The target is the sigma subunit of the AP-2 complex from Neurospora crassa, a small component of the adaptor used in clathrin-mediated endocytosis. The site spans a helical surface rich in aromatic side chains, the neighboring strands and loop with several basic residues, and the C-terminal tail.

Target sequence: MLSFILIQNRQGKTRLAKWYVPYSDEEKIKLKGEIHRLVAPRDQKYQSNFVEFRNHKVVYRRYAGLFFCACVDTNDNELAYLEAIHFFVEVLDSFFGNVCELDLVFNFYKVYAILDEVFLAGEIEETSKQVVLTRLEHLDKLE

The binder is a 63-residue minibinder with three helices, starting from this sequence: VFLDLFYALSPRRQRRYMRLILEFVERGEFVFNYSENEGEEVEGMDEVDRELGAIYRRAKRVL

Modelled complex:
Amino acid sequence: MLSFILIQNRQGKTRLAKWYVPYSDEEKIKLKGEIHRLVAPRDQKYQSNFVEFRNHKVVYRRYAGLFFCACVDTNDNELAYLEAIHFFVEVLDSFFGNVCELDLVFNFYKVYAILDEVFLAGEIEETSKQVVLTRLEHLDKLE
Amino acid sequence: VFLDLFYALSPRRQRRYMRLILEFVERGEFVFNYSENEGEEVEGMDEVDRELGAIYRRAKRVL
């Protein structure tokens, strides 16, 4: 099960966050800092997109100048969540194309919509890219 | 930059964007560093936070 998802820039600024565990505000601040310090140095290494974090595992991927980080329980299938983060980024890339950090932040509501299609209540929900993209097109038109 | 993008939207889309910010902030999902007091600095606030805050404060005034 997901504990949280953080989308942070290189400087450690959190741009979007989704919390599946009811952390206190103090804990959220600490977690944001800890994740940045853990993930940012690894960006230039030949290591997997997988790192241990407390009694959990963090999977991450870089896109549009941001780090997309998911914290999952130790007992979870980390490969499934790595694939899910990869899938999420692929959907973003298909929907938005070549965009930067600021474009994603400005379109935060679309990013959250995609996130919720892929992950529901901390569980991997949708794995078909076409299904997700079709749902987003319908929501975009209903505006 | 965000304000430029926001004001380039049609008036209809500006109102929609403002409703979305209000909705997501109310749900606790979208978070940025801002102050309810215009011009007040908040720890960790950057230019993106300031511009989002300006749109958010405008949304509260006009919606």
């Amino acid at each position: 099960m997901l504990s949280f998802i953080l989308i942070q820039n290189r400087q450690g600024k959190t741009r979007l966050a989704k919390w599946y565990v009811p952390y206190s505000d103090e804990e959220k601040i600490k977690l944001k800092g800890e994740i940045h310090r853990l993930v940012a140095p690894r960006d230039q290494k030949y290591q997997s997109n997988f790192v241990e974090f407390r009694n959990h595992k963090v999977v991450y991927r870089r896109y549009a100048g941001l780090f997309f980080c998911a914290c999952v329980d130790t007992n979870d299938n980390e490969l499934a969540y790595l694939e899910a983060i990869h899938f999420f980024v692929e959907v973003l890339d298909s929907f938005f194309g070549n965009v930067c950090e600021l474009d994603l932040v400005f379109n935060f509501y679309k990013v959250y919509a995609i996130l919720d299609e892929v992950f529901l209540a901390g569980e991997i929900e949708e794995t078909s890219k076409q299904v997700v993209l079709t749902r987003l097109e319908h929501l975009d038109k209903l505006e | 930059v965000f304000l430029d993008l926001f004001y380039a939207l049609s008036p209809r889309r500006q109102r929609r964007y403002m409703r979305l910010i209000l909705e997501f902030v109310e749900r606790g999902e979208f978070v940025f560093n801002y102050s309810e007091n215009e011009g007040e600095e908040v720890e960790g606030m950057d230019e993106v936070d300031r511009e989002l805050g300006a749109i958010y404060r405008r949304a509260k005034r006009v919606l």

All structures here are modeled, and every statement about binding is a prediction from those models, not a measurement. Each mutant is compared with its parent, the best design so far, and substitutions always refer to the binder.

The first mutant carries F2→V and G44→D. In the parent, F2 of helix 1 rests against target L102, V105 and F106, while the loop residue G44 makes a backbone hydrogen bond to target K13. Predicted affinity is essentially unchanged, and the parent stays. V2 only grazes the target, but binder L5 now reaches target L102, which may compensate. D44 keeps the hydrogen bond, which needs no particular side chain.

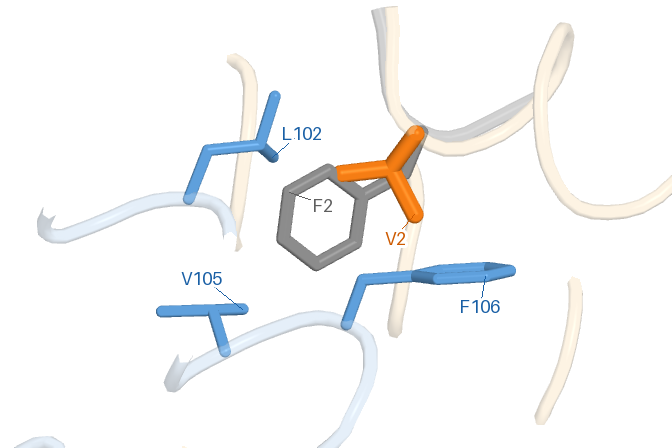
F2→V beside target L102, V105 and F106, with the old side chain in gray, the new one in orange and target residues in blue. Throughout, dashed lines are the polar contacts of just the one model drawn; a bond that most other predictions lack is treated as absent in the text.

The next mutant combines V1→R, F2→V and E29→P. V1 has no steady partner, and F2 covers the hydrophobic patch just described. E29, in a loop, forms a salt bridge with target K18 and both packing and a backbone hydrogen bond with target Y112. The calculation strongly disfavors this set. No reliable pose emerges, but since valine was tolerated at position 2, suspicion falls on proline, which restricts the backbone and lacks an amide hydrogen.

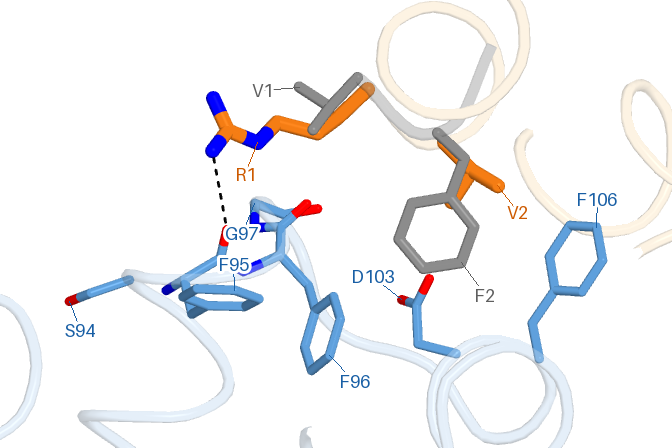
F2→V and V1→R, with the old binder laid onto the new pose, near target S94, F95, F96, G97, D103 and F106.

Now take F6→L, R13→D and Y17→L. F6 only brushes target F106. In helix 2, R13 pairs with target E143, and Y17 lies against target F106, F108 and Y109 while hydrogen bonding to the F106 backbone. These substitutions are expected to reduce affinity greatly, and the binder cannot be placed with confidence. Leucine lacks tyrosine's ring and hydroxyl, and aspartate could repel E143, so either may be responsible.

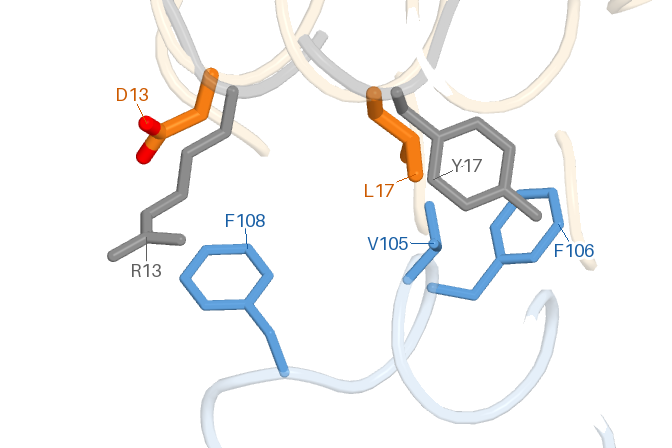
Y17→L and R13→D, with the old binder superposed on the new pose and target V105, F106 and F108 drawn.

Another mutant joins E41→D to F2→V and G44→D. The loop residue E41 has no lasting target contact, whereas F2 meets the patch around target L102 and G44 bonds to target K13. The combination is computed to be neutral. D41 remains free of the target, D44 preserves the backbone bond, and binder V1 and L5 settle against L102, perhaps offsetting the smaller side chain at position 2.

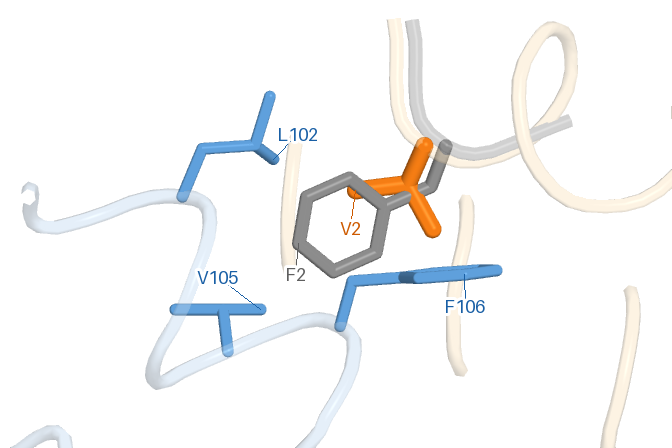
F2→V with target L102, V105 and F106.

F6→M and L20→W alter a marginal contact with target F106 and a helix 2 contact with target Y109, respectively. The calculation has no real preference between mutant and parent. M6 stays marginal, W20 spans target F108 and Y109, and the salt bridge to target E143 passes from binder R13 to R12. Position 20 apparently has room for a large ring, with no evident benefit.

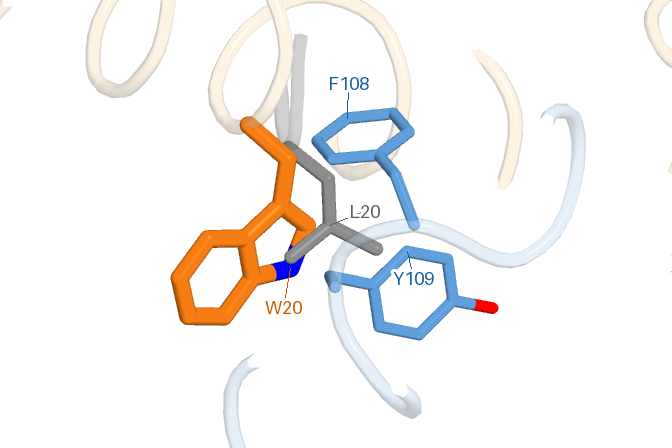
L20→W next to target F108 and Y109.

Consider L9→Y, I21→F and D46→W. The loop residue L9 has no steady contact, I21 in helix 2 touches target F108, and D46, in a loop, forms a salt bridge with target R15. This mutant is predicted to destabilize the complex severely and yields no trustworthy pose. Replacing an acid with a bulky ring beside a basic patch is a plausible cause, though the substitutions are not separated.

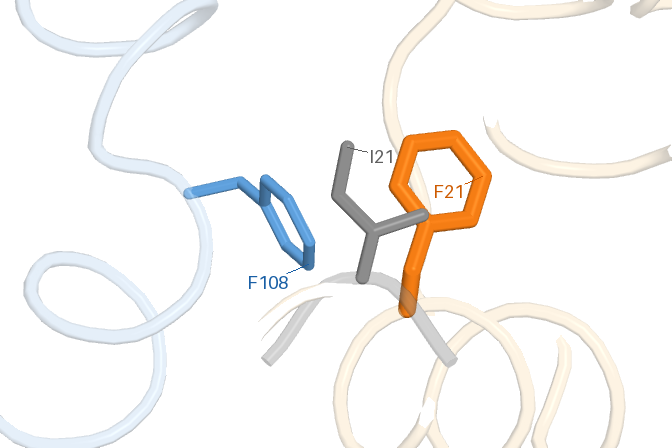
I21→F beside target F108.

The starting design next receives F2→I, L5→R and F30→L. F2 contacts target L102, V105 and F106, L5 in helix 1 also meets F106, and the loop residue F30 leans on target F108. The set is expected to enhance affinity and becomes the parent. I2 retains L102 and F106, L30 retains F108, and R5 adds a salt bridge to target D103 while still lying against F106. Binder E29 gains a backbone-to-backbone hydrogen bond with target A17, and binder V31 meets target T14. The new charge pair or the closer fit of the loop could explain the gain.

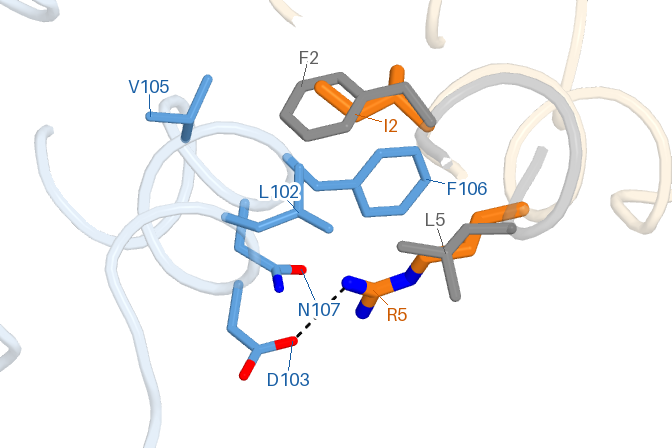
F2→I and L5→R among target L102, D103, V105, F106 and N107.

On this parent come E29→M, V31→W and D49→E. E29 engages target A17, K18 and Y112. V31, in the same loop, touches target T14 and pairs its backbone with that of target R15, while D49 in helix 3 forms salt bridges with target K13 and R15. The result is computed to be highly unfavorable. Without a dependable pose the cause is uncertain, but tryptophan may disturb the backbone pairing, or the longer glutamate may misplace its charge.

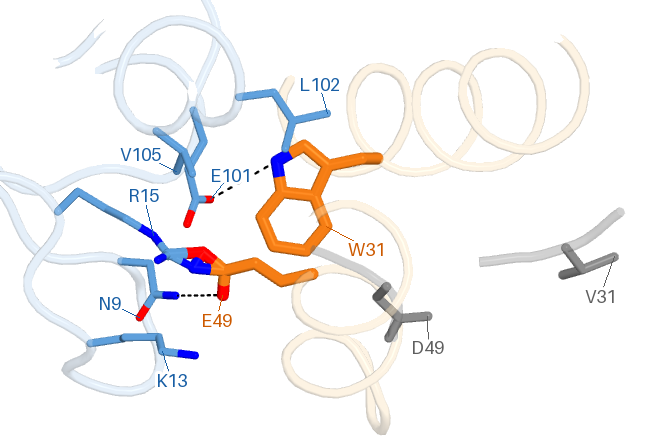
D49→E and V31→W, with the old binder overlaid on the new pose, alongside target N9, K13, R15, E101, L102 and V105.

I2→W, R13→H and I21→M change residues that lie against target L102 and F106, target E143, and target F108, respectively. Little change in affinity is expected, so the parent is kept. W2 adds a hydrogen bond to target D103 and H13 bonds to the E143 backbone, but M21 scarcely reaches F108 and binder R5 loses its packing against F106. Gains and losses may cancel.

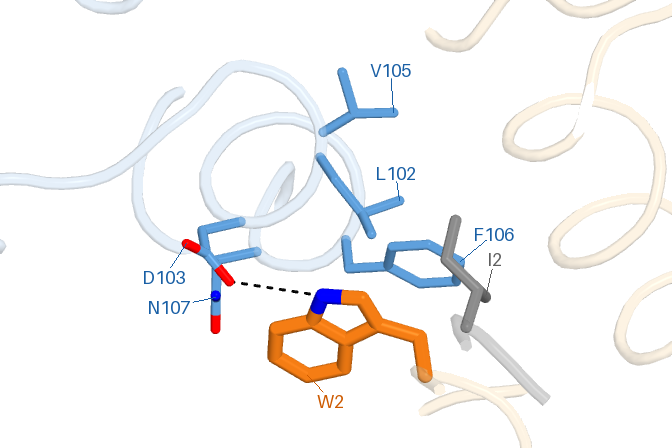
I2→W with target L102, D103, V105, F106 and N107.

Next are R5→L, E29→L and N33→E. R5 and E29 form salt bridges with target D103 and K18, respectively, and the loop residue N33 skims target K13. The complex is predicted to be about as stable as before. Both bridges disappear, yet L5 still meets target F106, and L29 lies along K18 while keeping its backbone bonds to target A17 and Y112. E33 remains peripheral. Neither bridge seems essential, which cautions against crediting R5 alone for the earlier gain.

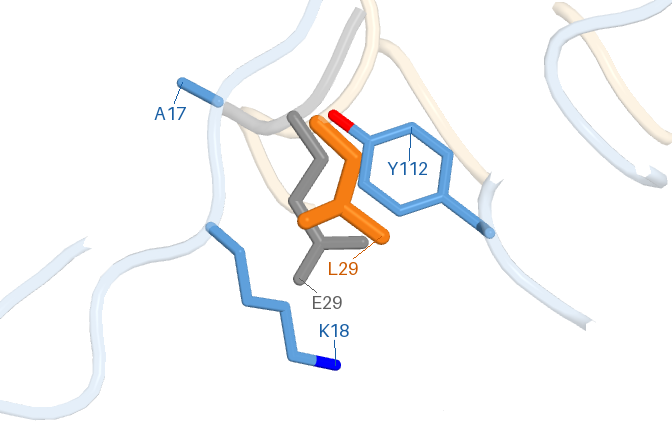
E29→L beside target A17, K18 and Y112.

A related mutant has R5→L, I21→F and E29→L, replacing the same salt-bridging residues along with the isoleucine against target F108. The calculation rates it level with the parent, which stays. F21 maintains the F108 contact, L5 covers target L102 and F106, and L29 again holds its backbone bonds. Tolerance of phenylalanine here suggests that the earlier large loss involving I21→F owed more to D46→W or L9→Y.

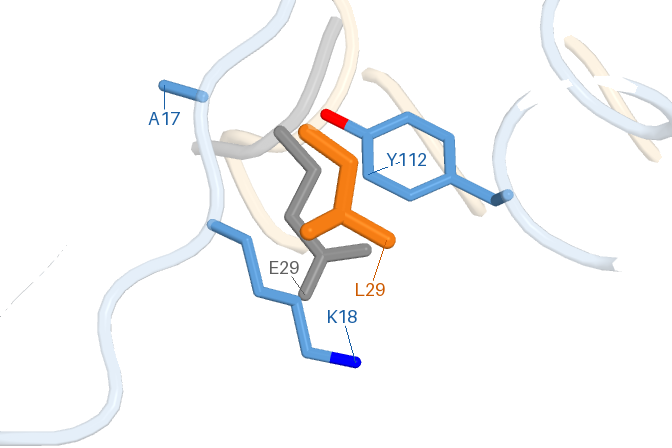
Target A17, K18 and Y112 around the E29→L substitution.

R13→Q and R16→T both lie in helix 2, facing the target's tail. R13 rests on target E143, and R16 has only glancing contact with target L142 and E143. The pair is favored by the calculation and is carried forward. Q13 and T16 both settle against L142, as do binder L9 and Y17. Shorter, neutral side chains probably let this leucine nestle against the binder, although their separate contributions are unknown.

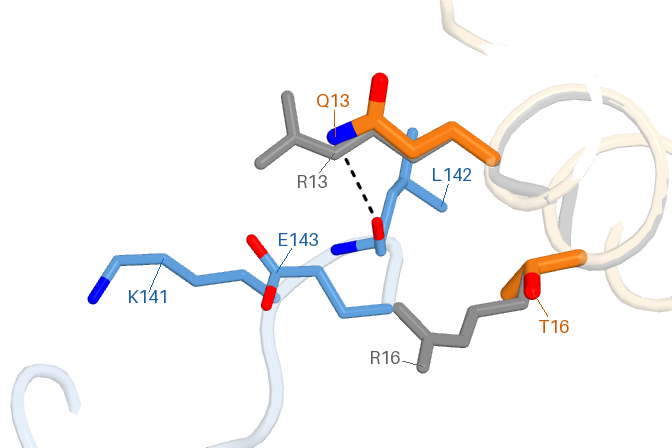
R13→Q and R16→T near target K141, L142 and E143.

E29→L, L30→I and V31→Y change consecutive loop residues. In the parent, E29 and V31 pair their backbones with target A17 and R15, and L30 touches target F108. This mutant is predicted to destabilize the complex and is set aside. I30 keeps F108, and Y31 reaches A17 and hydrogen bonds to target W19, but both backbone pairings are lost, along with the bridge from binder D49 to R15. Since L29 was tolerated before, the changes at 30 and 31 are likelier to pull the loop off the strand.

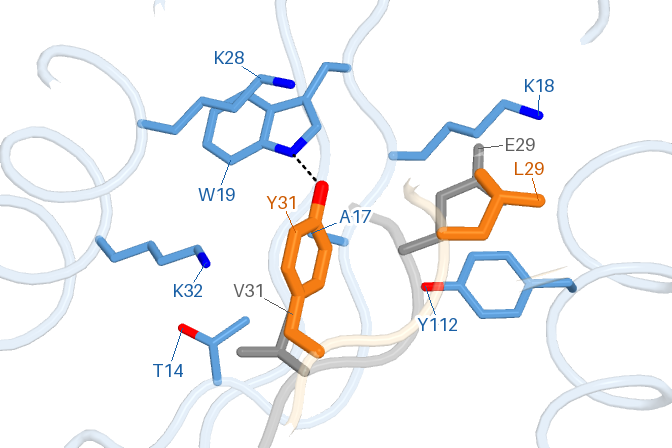
E29→L and V31→Y with target T14, A17, K18, W19, K28, K32 and Y112.

V1→R changes only the binder's N-terminal residue, which in this parent touches target L102. The substitution is computed to be favorable and is retained. R1 also lies against L102, presumably through its aliphatic stem, so the contacts do not explain the gain.

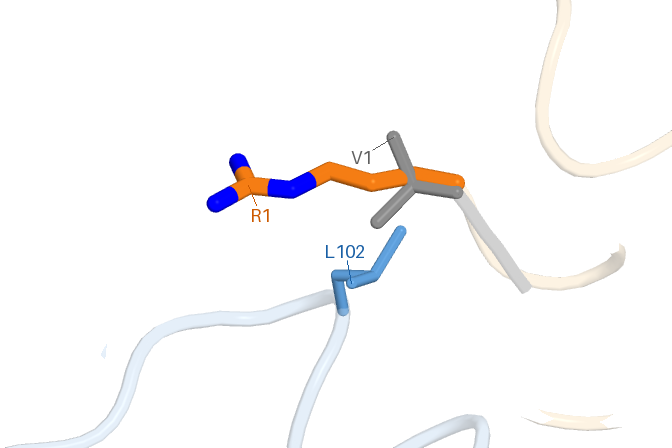
V1→R beside target L102.

The best design carries V1→R, F2→I, L5→R, R13→Q, R16→T and F30→L. It has a confidently modeled interface and is strongly favored over the start by the calculation.

Its sequence is: RILDRFYALSPRQQRTYMRLILEFVERGELVFNYSENEGEEVEGMDEVDRELGAIYRRAKRVL

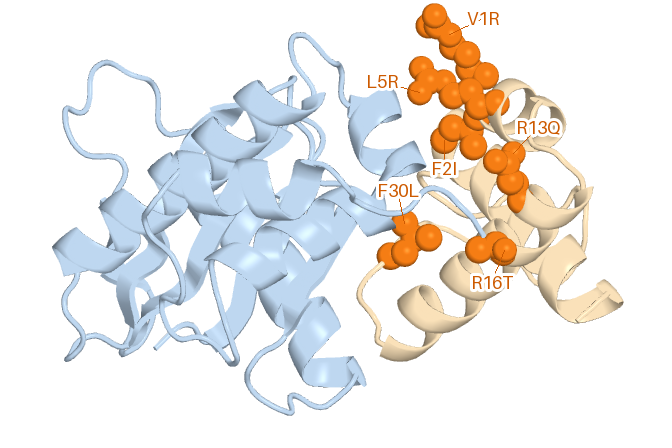
The whole final complex, with the target in pale blue, the binder in pale orange and side chains that differ from the start as orange spheres.

The predictions favor a hydrophobic center, with binder Y17, L20, I21, F24 and L30 covering target F106, F108, Y109 and Y112, and Y17 also supplying a hydrogen bond. Positions 20 and 21 accept larger rings. In helix 1, position 2 tolerates hydrophobic side chains of varied size near target L102, and position 5 takes arginine or leucine. Just before that helix, arginine is preferred to valine at position 1. At the target's tail, the preference is for shorter, neutral residues at binder 13 and 16, gathered around target L142.

Along the target's strand, the favored designs keep binder 29 and 31 paired through their backbones with target A17 and R15, with glutamate or leucine at 29 and valine at 31. They also keep binder D46 and D49 facing target K13 and R15. The changes to avoid, each seen only alongside other substitutions, are proline at 29, a bulky aromatic at 31, aspartate at 13, loss of the tyrosine at 17, and replacement of D46 or D49.